Substitutions in a helical minibinder against a methyltransferase domain-containing protein

The target is a methyltransferase domain-containing protein from unclassified Gammaproteobacteria, and the sequence used may represent just one of its domains. The binder is a 74-residue minibinder. All structures and outcomes here are computed: each binding effect is inferred from a model of the complex, with nothing measured.

Target sequence: MRLLKWIWQSYSSRSPKQYLSAEYINYAESSYPSNHTYKITKNKLQPKHKLNRRFMKIRKLFPTPLTSLVDIGCSKGFFVFSAGNYGTCTRSVGIDITDYDINFCRQIKSYLNTQNTNFENLQLHELANRIHDFGGPFQTVLLLNIYQYLYFGSDRFADHYLNHALIFKHLREICSGRVIFSNRVNLADCQNEQWIERAGKQSLDYSEEKIMQAASEFFTITQYGHLGRYPLWALDIK

Starting design: SLEEEIDAAAFAALEAQQTFLDDAQDEFKKASGGDEELNKAFEEFLDPITSSFYGAVQDAADELKEYVRERERQ

Here is the predicted structure of the unmutated complex.
């Protein structure tokens, strides 16, 4: 009976082509950014080589047991869905300012039929202000490739902090355990030139030293080498 | 718990394969002399290997966890 049940679940799982548009399947499997691509099969997401390389490094930093996660700038949602597969995880949330990505993630959620995942078009400060609406602080927070946009602003002209301490204060307000941090921490690596120019003198504060100094006000920092070209840190609440 | 041990074993298998494939990719980059088109083609060959192994490991872990839960219900 148990093997037959497993076989039934495997064969009776949804086909992605029956529930997802060809556009969304291609977005998951092939579209930019290529280091976020995964295959959609049956009821599973299967990371391609670049994404799995990132996930193996990030997964090593997950607290044990993993009980809750939020991904700030969740993109295609892979880390949110992956965290939601842990039996101990009761809440896995993705936020992003890109409507397309949130709509995509909600379609993937519907396809996977996961109950413990949610996706919202929110900025960090909005999540911090409304953290109780989401069940309180998250044990695990992902902050990956987004810090420069929090500091300087983004294409949508979302809030721009221009303040390292305030960013980490808001991160501390949404975190009950660990922030997994990997970002561009030097001005020379940043790509948002128009917003950097608007920042004027405050752009001179964008450095690894200043970012670490601000983070240390709220967190104990452990360095775990690099994720790609940029540093990988664990920020544990004090 | 046994479910935490199953997840740990699954992660260990996935990490070991990723390390092996990363080493193979580094060896290929040396052999190709850094040729960008050949290196991209090699990475594309790795994509289905990585995704299929991930799926197989997760399927095995799910099956074993369900077996454990069924035994505990008895």
């Amino acid at each position: 009976m148990r093997l037959l049940k497993w076989i039934w679940q495997s064969y009776s799982s949804r086909s992605p082509k029956q529930y997802l548009s060809a556009e969304y399947i291609n977005y998951a499997e092939s579209s930019y950014p290529s280091n976020h691509t995964y295959k959609i099969t049956k009821n599973k997401l299967q990371p391609k080589h670049k994404l799995n390389r990132r996930f193996m490094k990030i997964r090593k930093l997950f607290p044990t047991p993993l009980t809750s996660l939020v991904d700030i700038g969740c993109s295609k949602g892979f880390f949110v869905f992956s965290a939601g597969n842990y039996g101990t995880c009761t809440r896995s949330v993705g936020i992003d300012i890109t409507d397309y990505d949130i709509n995509f993630c909600r379609q993937i959620k519907s396809y996977l039929n996961t109950q413990n995942t949610n996706f919202e078009n929110l900025q960090l400060h909005e999540l911090a202000n409304r953290i109780h609406d989401f069940g309180g602080p998250f044990q695990t927070v992902l902050l990956l490739n987004i810090y420069q946009y929090l500091y300087f602003g983004s294409d949508r002209f979302a809030d721009h902090y221009l303040n390292h301490a305030l960013i980490f204060k808001h991160l501390r307000e949404i975190c009950s355990g660990r922030v997994i941090f990997s970002n561009r921490v030097n001005l020379a690596d940043c790509q948002n030139e128009q917003w950097i120019e608007r920042a004027g003198k405050q752009s001179l504060d964008y450095s690894e030293e200043k970012i670490m100094q601000a983070a240390s006000e709220f967190f104990t920092i452990t360095q775990y080498g690099h994720l790609g070209r940029y540093p990988l840190w664990a920020l544990d609440i004090k | 718990s046994l479910e935490e041990e199953i997840d740990a074993a699954a992660f260990a298998a996935l990490e070991a394969q990723q390390t092996f494939l990363d080493d193979a990719q580094d060896e290929f980059k040396k052999a190709s002399g850094g040729d960008e088109e050949l290196n991209k083609a090699f990475e594309e060959f790795l994509d289905p290997i990585t995704s299929s192994f991930y799926g197989a490991v997760q399927d095995a872990a799910d099956e074993l966890k369900e077996y454990v839960r069924e035994r505990e219900r008895q």

The starting design lays two helices against a surface rich in basic residues. On binder helix 1, F11 rests against the target's M56, R59 and K60, while L14 adds to the cover of M56 and E15 forms a salt bridge with K60. Further along, binder Q18 hydrogen-bonds to target N52 and lies against R53 and M56. Binder L21, D22 and Q25 gather around target H49, with D22 and Q25 also engaging R53.

On helix 2, binder E43 pairs with target K50, and binder L46, D47 and T50 meet the target around K48 and H49. Binder S51 touches target Q46, binder Y54 sits on target P47 and F55, and binder D59 and D62 form salt bridges with target K44. Each trial is made on the best design so far, called the reference, and compared with it. The starting design is the first reference.

1. With the substitution F11K, predicted binding is much weaker. The binder's phenylalanine lies across target M56, R59 and K60, whereas the lysine keeps only R59. The neighboring salt bridge from binder E15 to K60 also disappears, although binder S51 picks up target K39. Arginine and lysine have long hydrocarbon stems that, together with a methionine, can make a good bed for a ring. The substitution probably suffers both from removing that ring and from placing a positive charge among others. F11 stays.

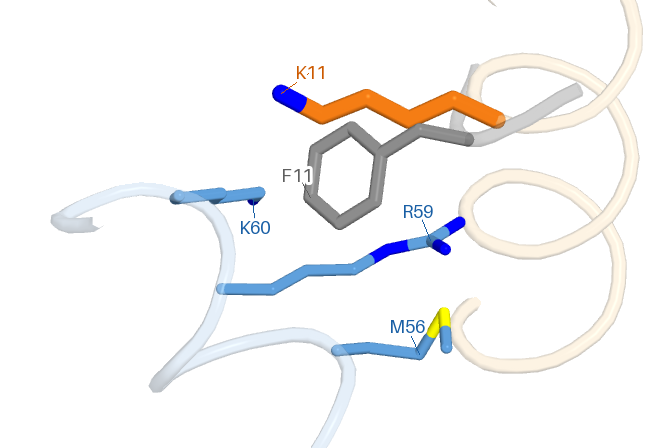
F11K beside target M56, R59 and K60, with the old side chain in gray, the new one in orange and the target's residues in blue. Here and below, any dashes link polar atoms that lie close in one sampled model; a bond that most other predictions lack is treated as absent in the text.

2. Q18Y ranks lower than the reference. The binder's glutamine fits among target N52, R53 and M56 and hydrogen-bonds to N52. Tyrosine retains only the contact with R53, and binder D22 loses its hydrogen bond to target H49. A rigid ring seems unable to reach the partners that a slender, flexible amide reaches here, so Q18 is retained.

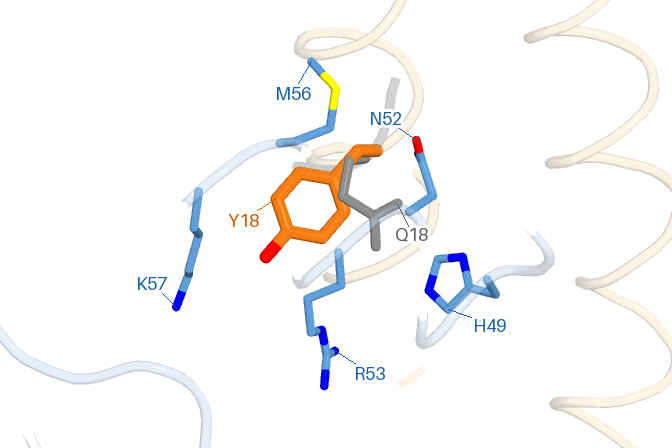
Q18Y with target H49, N52, R53, M56 and K57.

3. S52A ranks about level with the reference. Serine and alanine alike only graze target Q46, so the binder's hydroxyl appears to contribute little. Next door, binder S51 gains hydrogen bonds to the backbone of target Q46 and P47, but these bring no clear advantage. The reference is unchanged.

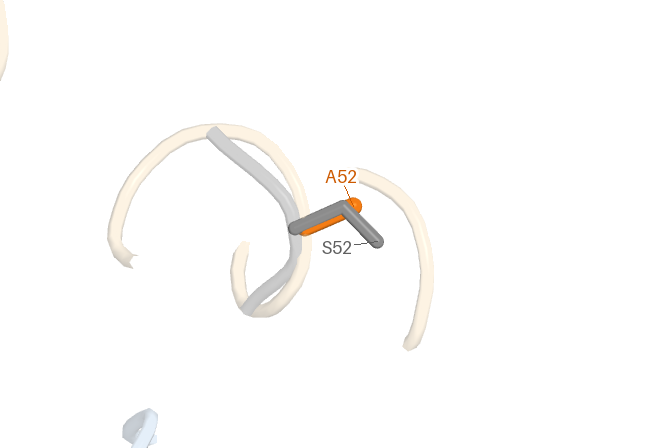
S52A, with no target residue near enough to be drawn.

4. Together, L14Y, E43M and R71K underperform badly in silico. In the reference, binder L14 covers target M56, E43 forms a salt bridge with target K50, and R71 has no consistent partner. The variant cannot be placed reliably on the target, so its new contacts are unknown. Crowding at position 14 and the loss of a charge pair at position 43 are both plausible causes, but the trial cannot separate them. None of the substitutions is kept.

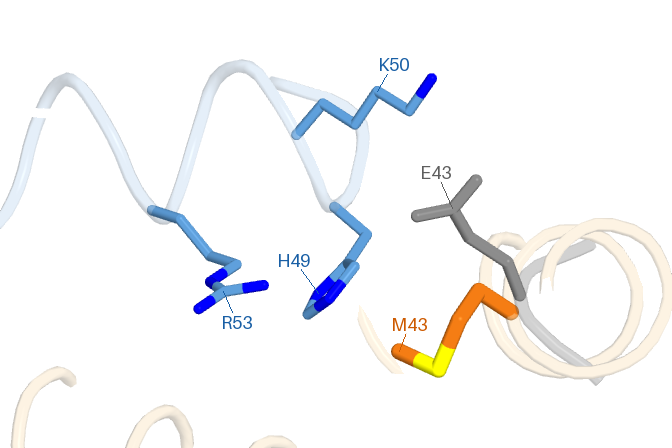
E43M near target H49, K50 and R53.

5. F11D is expected to reduce affinity sharply. The binder's aspartate forms a salt bridge with target R59, and its backbone hydrogen-bonds to the same residue, but the phenylalanine's contacts with M56 and K60 are gone. Compare this with the lysine in trial 1: either charge fares poorly, even the one that complements the target. The likely lesson is that a broad nonpolar surface is worth more at this position than an ion pair. F11 again stays.

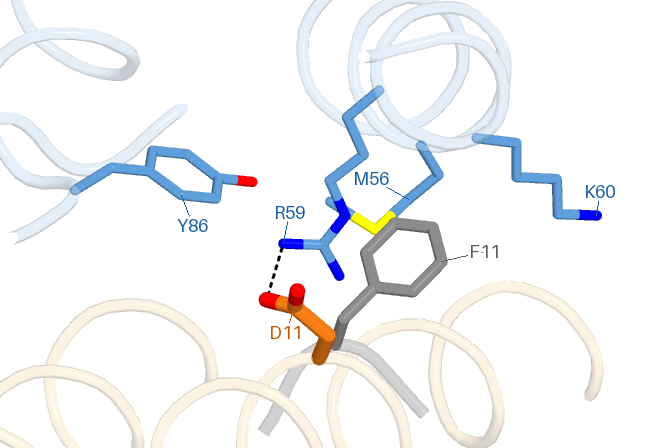
F11D with target M56, R59, K60 and Y86.

6. The combination of E4T, Q18E and E43M ranks far lower. Binder E4 only brushes target P65 and T88 in the reference, while Q18 bonds to target N52 and E43 pairs with target K50. Glutamate keeps glutamine's shape but cannot donate a side-chain hydrogen bond, and methionine cannot form a salt bridge. No dependable binding arrangement emerges to test these explanations. E43M also appears in trial 4, which makes it a suspect, though it has company both times. The set is discarded.

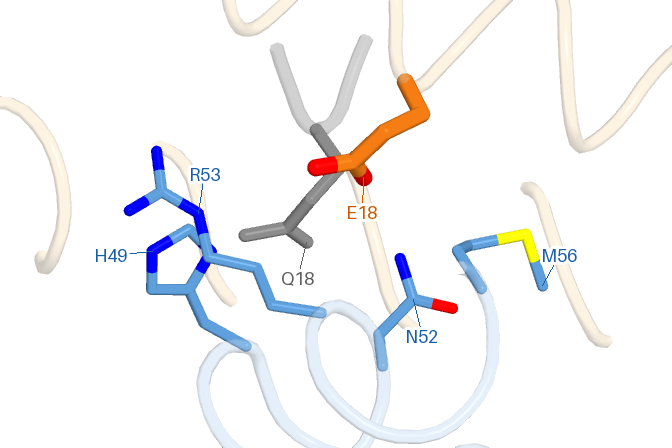
Q18E among target H49, N52, R53 and M56.

7. With F11Y, S52A and E63P, predicted binding is stronger. The tyrosine at binder position 11 keeps target M56 and R59, gives up K60, and reaches F55 and Y86, extending the ring's contacts to aromatic neighbors. Binder E63 has no regular partner, whereas the proline replacing it touches target I7. Proline often bends or disrupts a helix, yet the model accommodates it here. Binder A52 makes no lasting contact. Elsewhere, binder D22 settles against target R53, and S51 trades its packing on target Q46 for a backbone hydrogen bond there and a contact with K39.

Since S52A alone is neutral in trial 3, the tyrosine and proline are the likelier contributors, but neither is isolated. All three substitutions pass into the new reference.

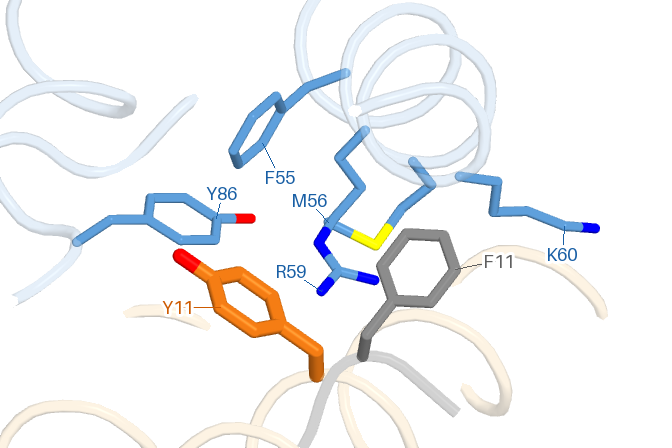
F11Y with target F55, M56, R59, K60 and Y86.

8. Y11L, E43L and L46F, made together, greatly underperform the reference in silico. The variant has no trustworthy modelled position, so only the former contacts can be described. Binder Y11 spans target F55, M56, R59 and Y86, E43 makes salt bridges with target K50 and R53, and L46 leans on target H49. The substitutions remove a ring, remove a charge and add bulk, respectively, and any of these could be responsible. All three are dropped.

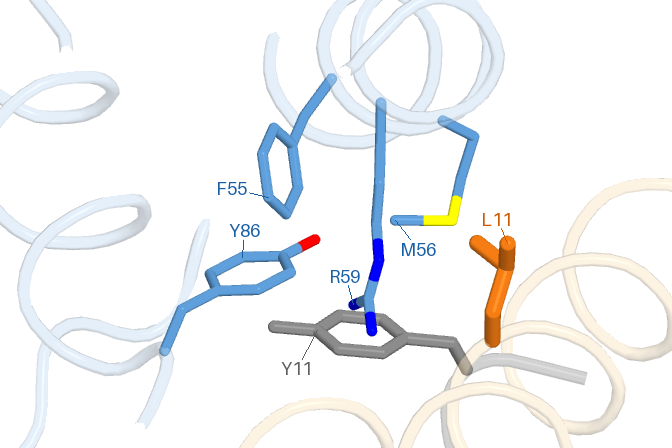
Y11L beside target F55, M56, R59 and Y86.

9. Q18G is expected to reduce affinity. In the current reference, the binder's glutamine hydrogen-bonds to target H49 and N52 and also lies against R53 and M56. Glycine, with no side chain, scarcely reaches H49 and R53. Binder Q25 loses its hydrogen bonds to those residues too, and new contacts from binder L21, S51 and Q58 do not compensate. Glycine may also loosen the helix. With both a larger and a smaller residue ranking lower, the length and polar tip of Q18 look well matched to this site, and it remains.

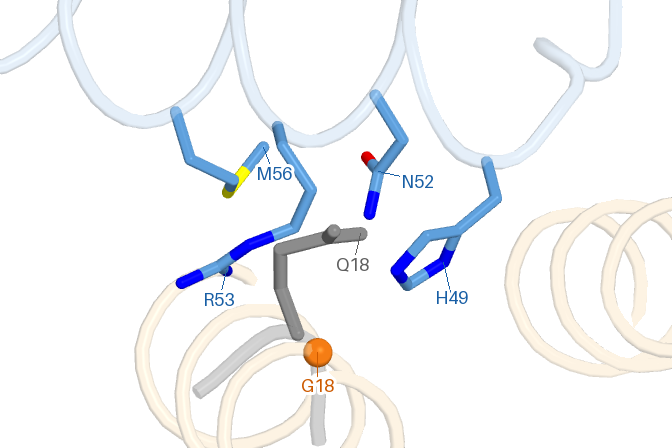
Q18G with target H49, N52, R53 and M56.

10. Predicted binding is far weaker with E4I, Y11W and L46K. The binder's tryptophan still meets target F55, M56 and R59, but misses Y86. Binder K46 keeps the leucine's contact with target H49 and adds a hydrogen bond, at the price of bringing its positive charge close to target R53. Binder I4 loses the glutamate's faint contact with target T88. Around them, binder D7 gains a salt bridge to target R59, while Q18 and D22 lose packing on target N52 and R53, respectively. Repulsion at position 46 and a poorer fit of the larger ring are both reasonable explanations. The reference stands.

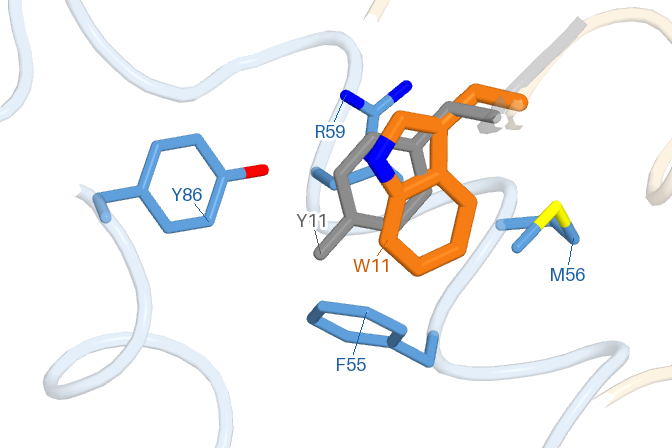
Y11W against target F55, M56, R59 and Y86.

11. A design carrying Y11D, T50F and Y54F ranks much lower. Its placement on the target is too uncertain to yield contacts. Aspartate at binder position 11 already fares poorly in trial 5 and could be enough to explain this. In addition, T50F replaces a small residue that fits against target K48, H49 and N52 and hydrogen-bonds to H49, while Y54F removes a hydroxyl from the ring lying on target Q46, P47 and N52. Their separate effects cannot be read from this result, and nothing is carried forward.

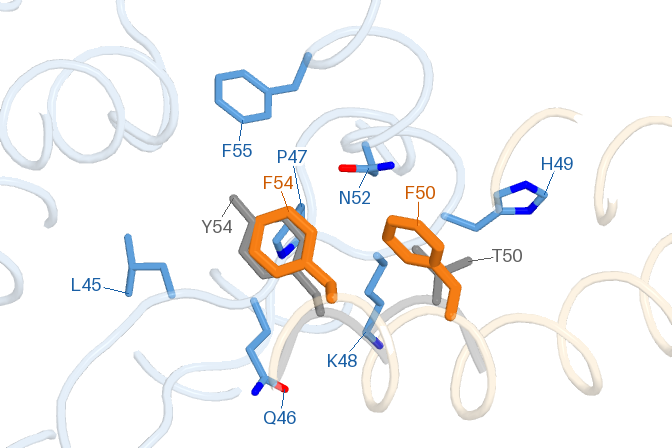
T50F and Y54F along target L45, Q46, P47, K48, H49, N52 and F55.

12. E3L outperforms the reference in silico. The binder's glutamate hardly meets target G87, whereas leucine packs against it. Glycine leaves the loop backbone exposed, and a nonpolar side chain can cover it without the cost of stripping water from a charge. The neighbors engage as well: binder E4 contacts target P65, and binder D7 lies on target Y86 and hydrogen-bonds to the backbone of G87. Binder T50 loses target K48, and Y54 loses target Q46 and N52, but better seating of the start of helix 1 apparently outweighs this. The L3 variant becomes the reference.

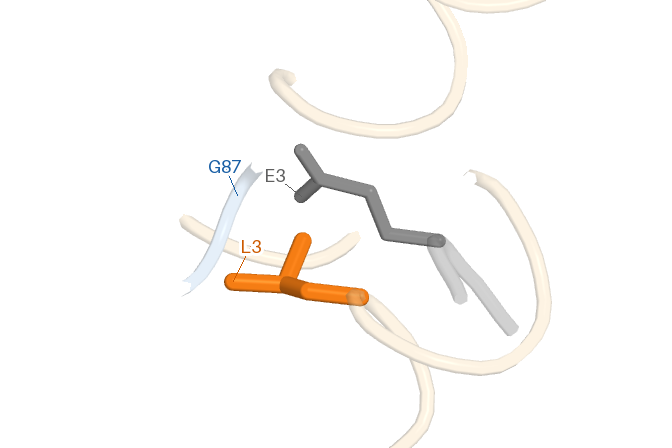
E3L next to target G87.

13. E4H leaves predicted binding essentially unchanged. The binder's glutamate lies against target P65 and T88, and histidine contacts T64 instead. This looks like an even exchange of loop contacts at the edge of the interface, suggesting that the negative charge is dispensable. The reference keeps E4.

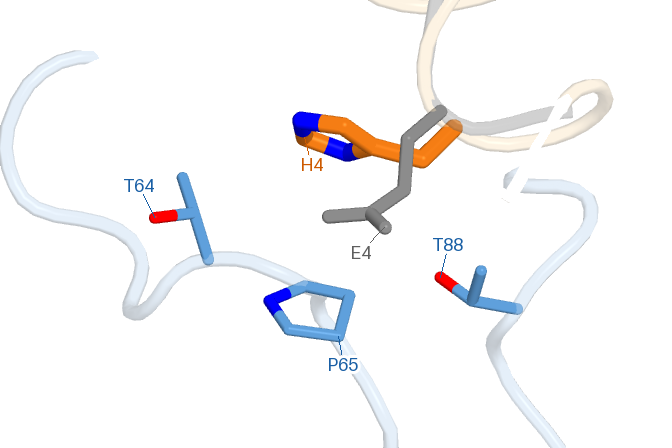
E4H near target T64, P65 and T88.

14. Combining E4K, T50N and P63E is expected to reduce affinity substantially. Binder K4 still finds the target loop, at T64 and P65. Binder N50, however, holds none of the threonine's contacts with target H49 and N52, including the hydrogen bond to H49. Binder P63, which in this reference rests on the target's W8 and Y11, gives way to a glutamate that touches target I7 instead. The binder's Y11 and Q18 also both lose target M56. The losses at positions 50 and 63 seem the likelier causes, though their shares are unknown, and the set is rejected.

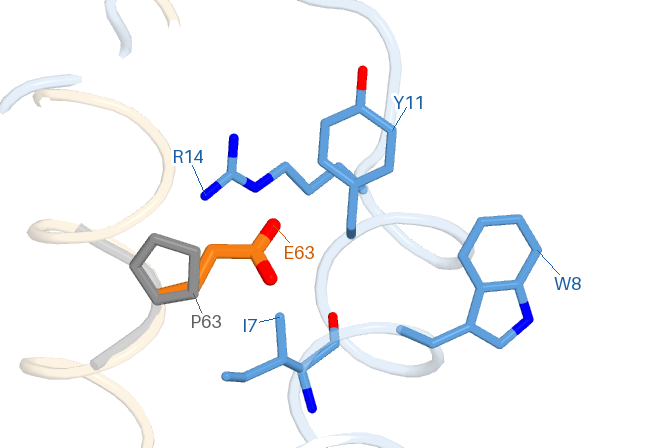
P63E with target I7, W8, Y11 and R14.

15. Y11K, D22P and L64F together rank far below the reference. The modelling settles on no convincing complex. Lysine at binder position 11 repeats a change that is costly in trial 1. Proline at position 22 removes the aspartate's hydrogen bond to target H49 and salt bridge with R53, and may distort helix 1. Binder L64 has only a marginal contact with target L4, so there is little basis for judging its replacement. The reference is retained.

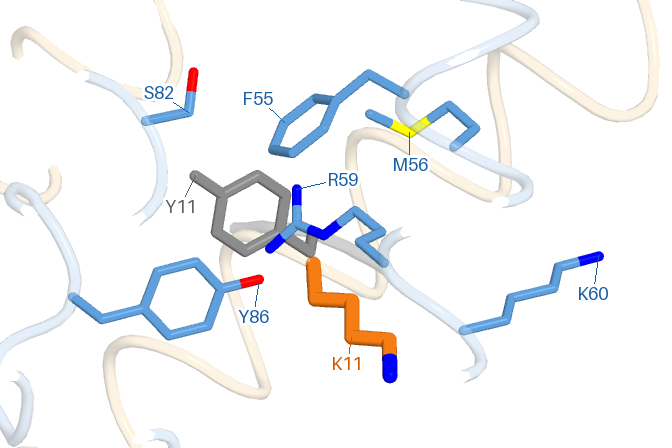
Y11K with target F55, M56, R59, K60, S82 and Y86.

16. L3E, Q58M and Y67E jointly underperform in silico. The glutamate restored at binder position 3 still touches target G87, but the contacts from binder E4 to target P65 and from D7 to target Y86 are lost, consistent with undoing trial 12. Binder M58 keeps the glutamine's contact with target K44 but not its hydrogen bond to N85. Binder Y67 covers the target's L3, L4 and I7 and bonds to the backbone of M1, while glutamate finds no stable partner on this nonpolar patch. The binder's Y11 also loses target M56. Each substitution could contribute, and none is kept.

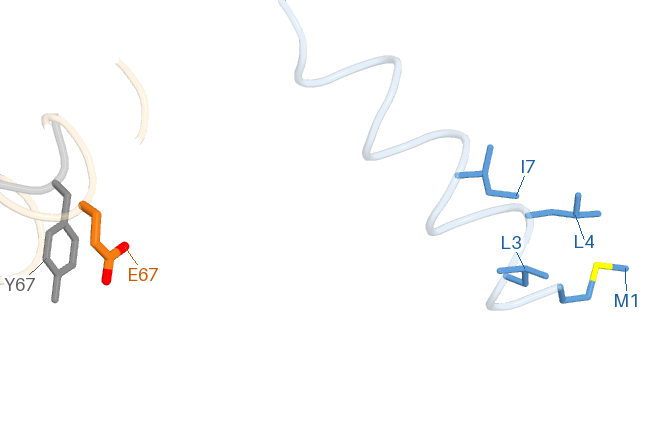
Y67E beside target M1, L3, L4 and I7.

The best design overall is the one from trial 12, which differs from the start by E3L, F11Y, S52A and E63P. It ranks far higher than the starting design, and its interface is predicted with confidence.

Final design: SLLEEIDAAAYAALEAQQTFLDDAQDEFKKASGGDEELNKAFEEFLDPITSAFYGAVQDAADPLKEYVRERERQ

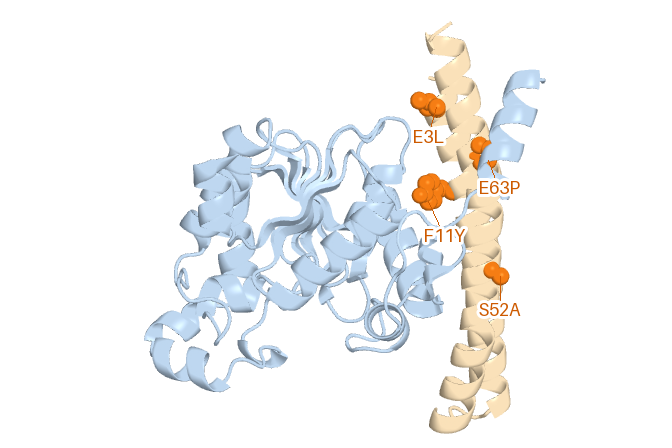
The whole final complex, with the target in pale blue, the binder in pale orange and the side chains that differ from the start as orange spheres.

On helix 1, the predictions favor an aromatic ring at binder position 11, with tyrosine spanning target F55, M56, R59 and Y86 in the best design. They favor glutamine at position 18, bonded to target N52, and leucine at position 3, against target G87. These have the most direct support, although tyrosine's advantage over phenylalanine is never isolated. Binder positions 4 and 52 appear more tolerant, accepting histidine and alanine, respectively.

The rest of the picture comes from modelled contacts and combined substitutions. Acidic binder residues E15, D22, E43, D59 and D62 meet the target's R59, R53, K50 and K44. The small, polar binder T50 fits against target H49 and N52, and binder Y54 covers target P47 and F55. Binder P63 and Y67 supply nonpolar surface to the target's N-terminal helix.

The predictions argue against lysine or aspartate at binder position 11, and against tyrosine or glycine at position 18. More tentatively, they disfavor removing the acid at position 43, placing a positive charge near target R53, enlarging T50, or exchanging Y67 for a charged residue.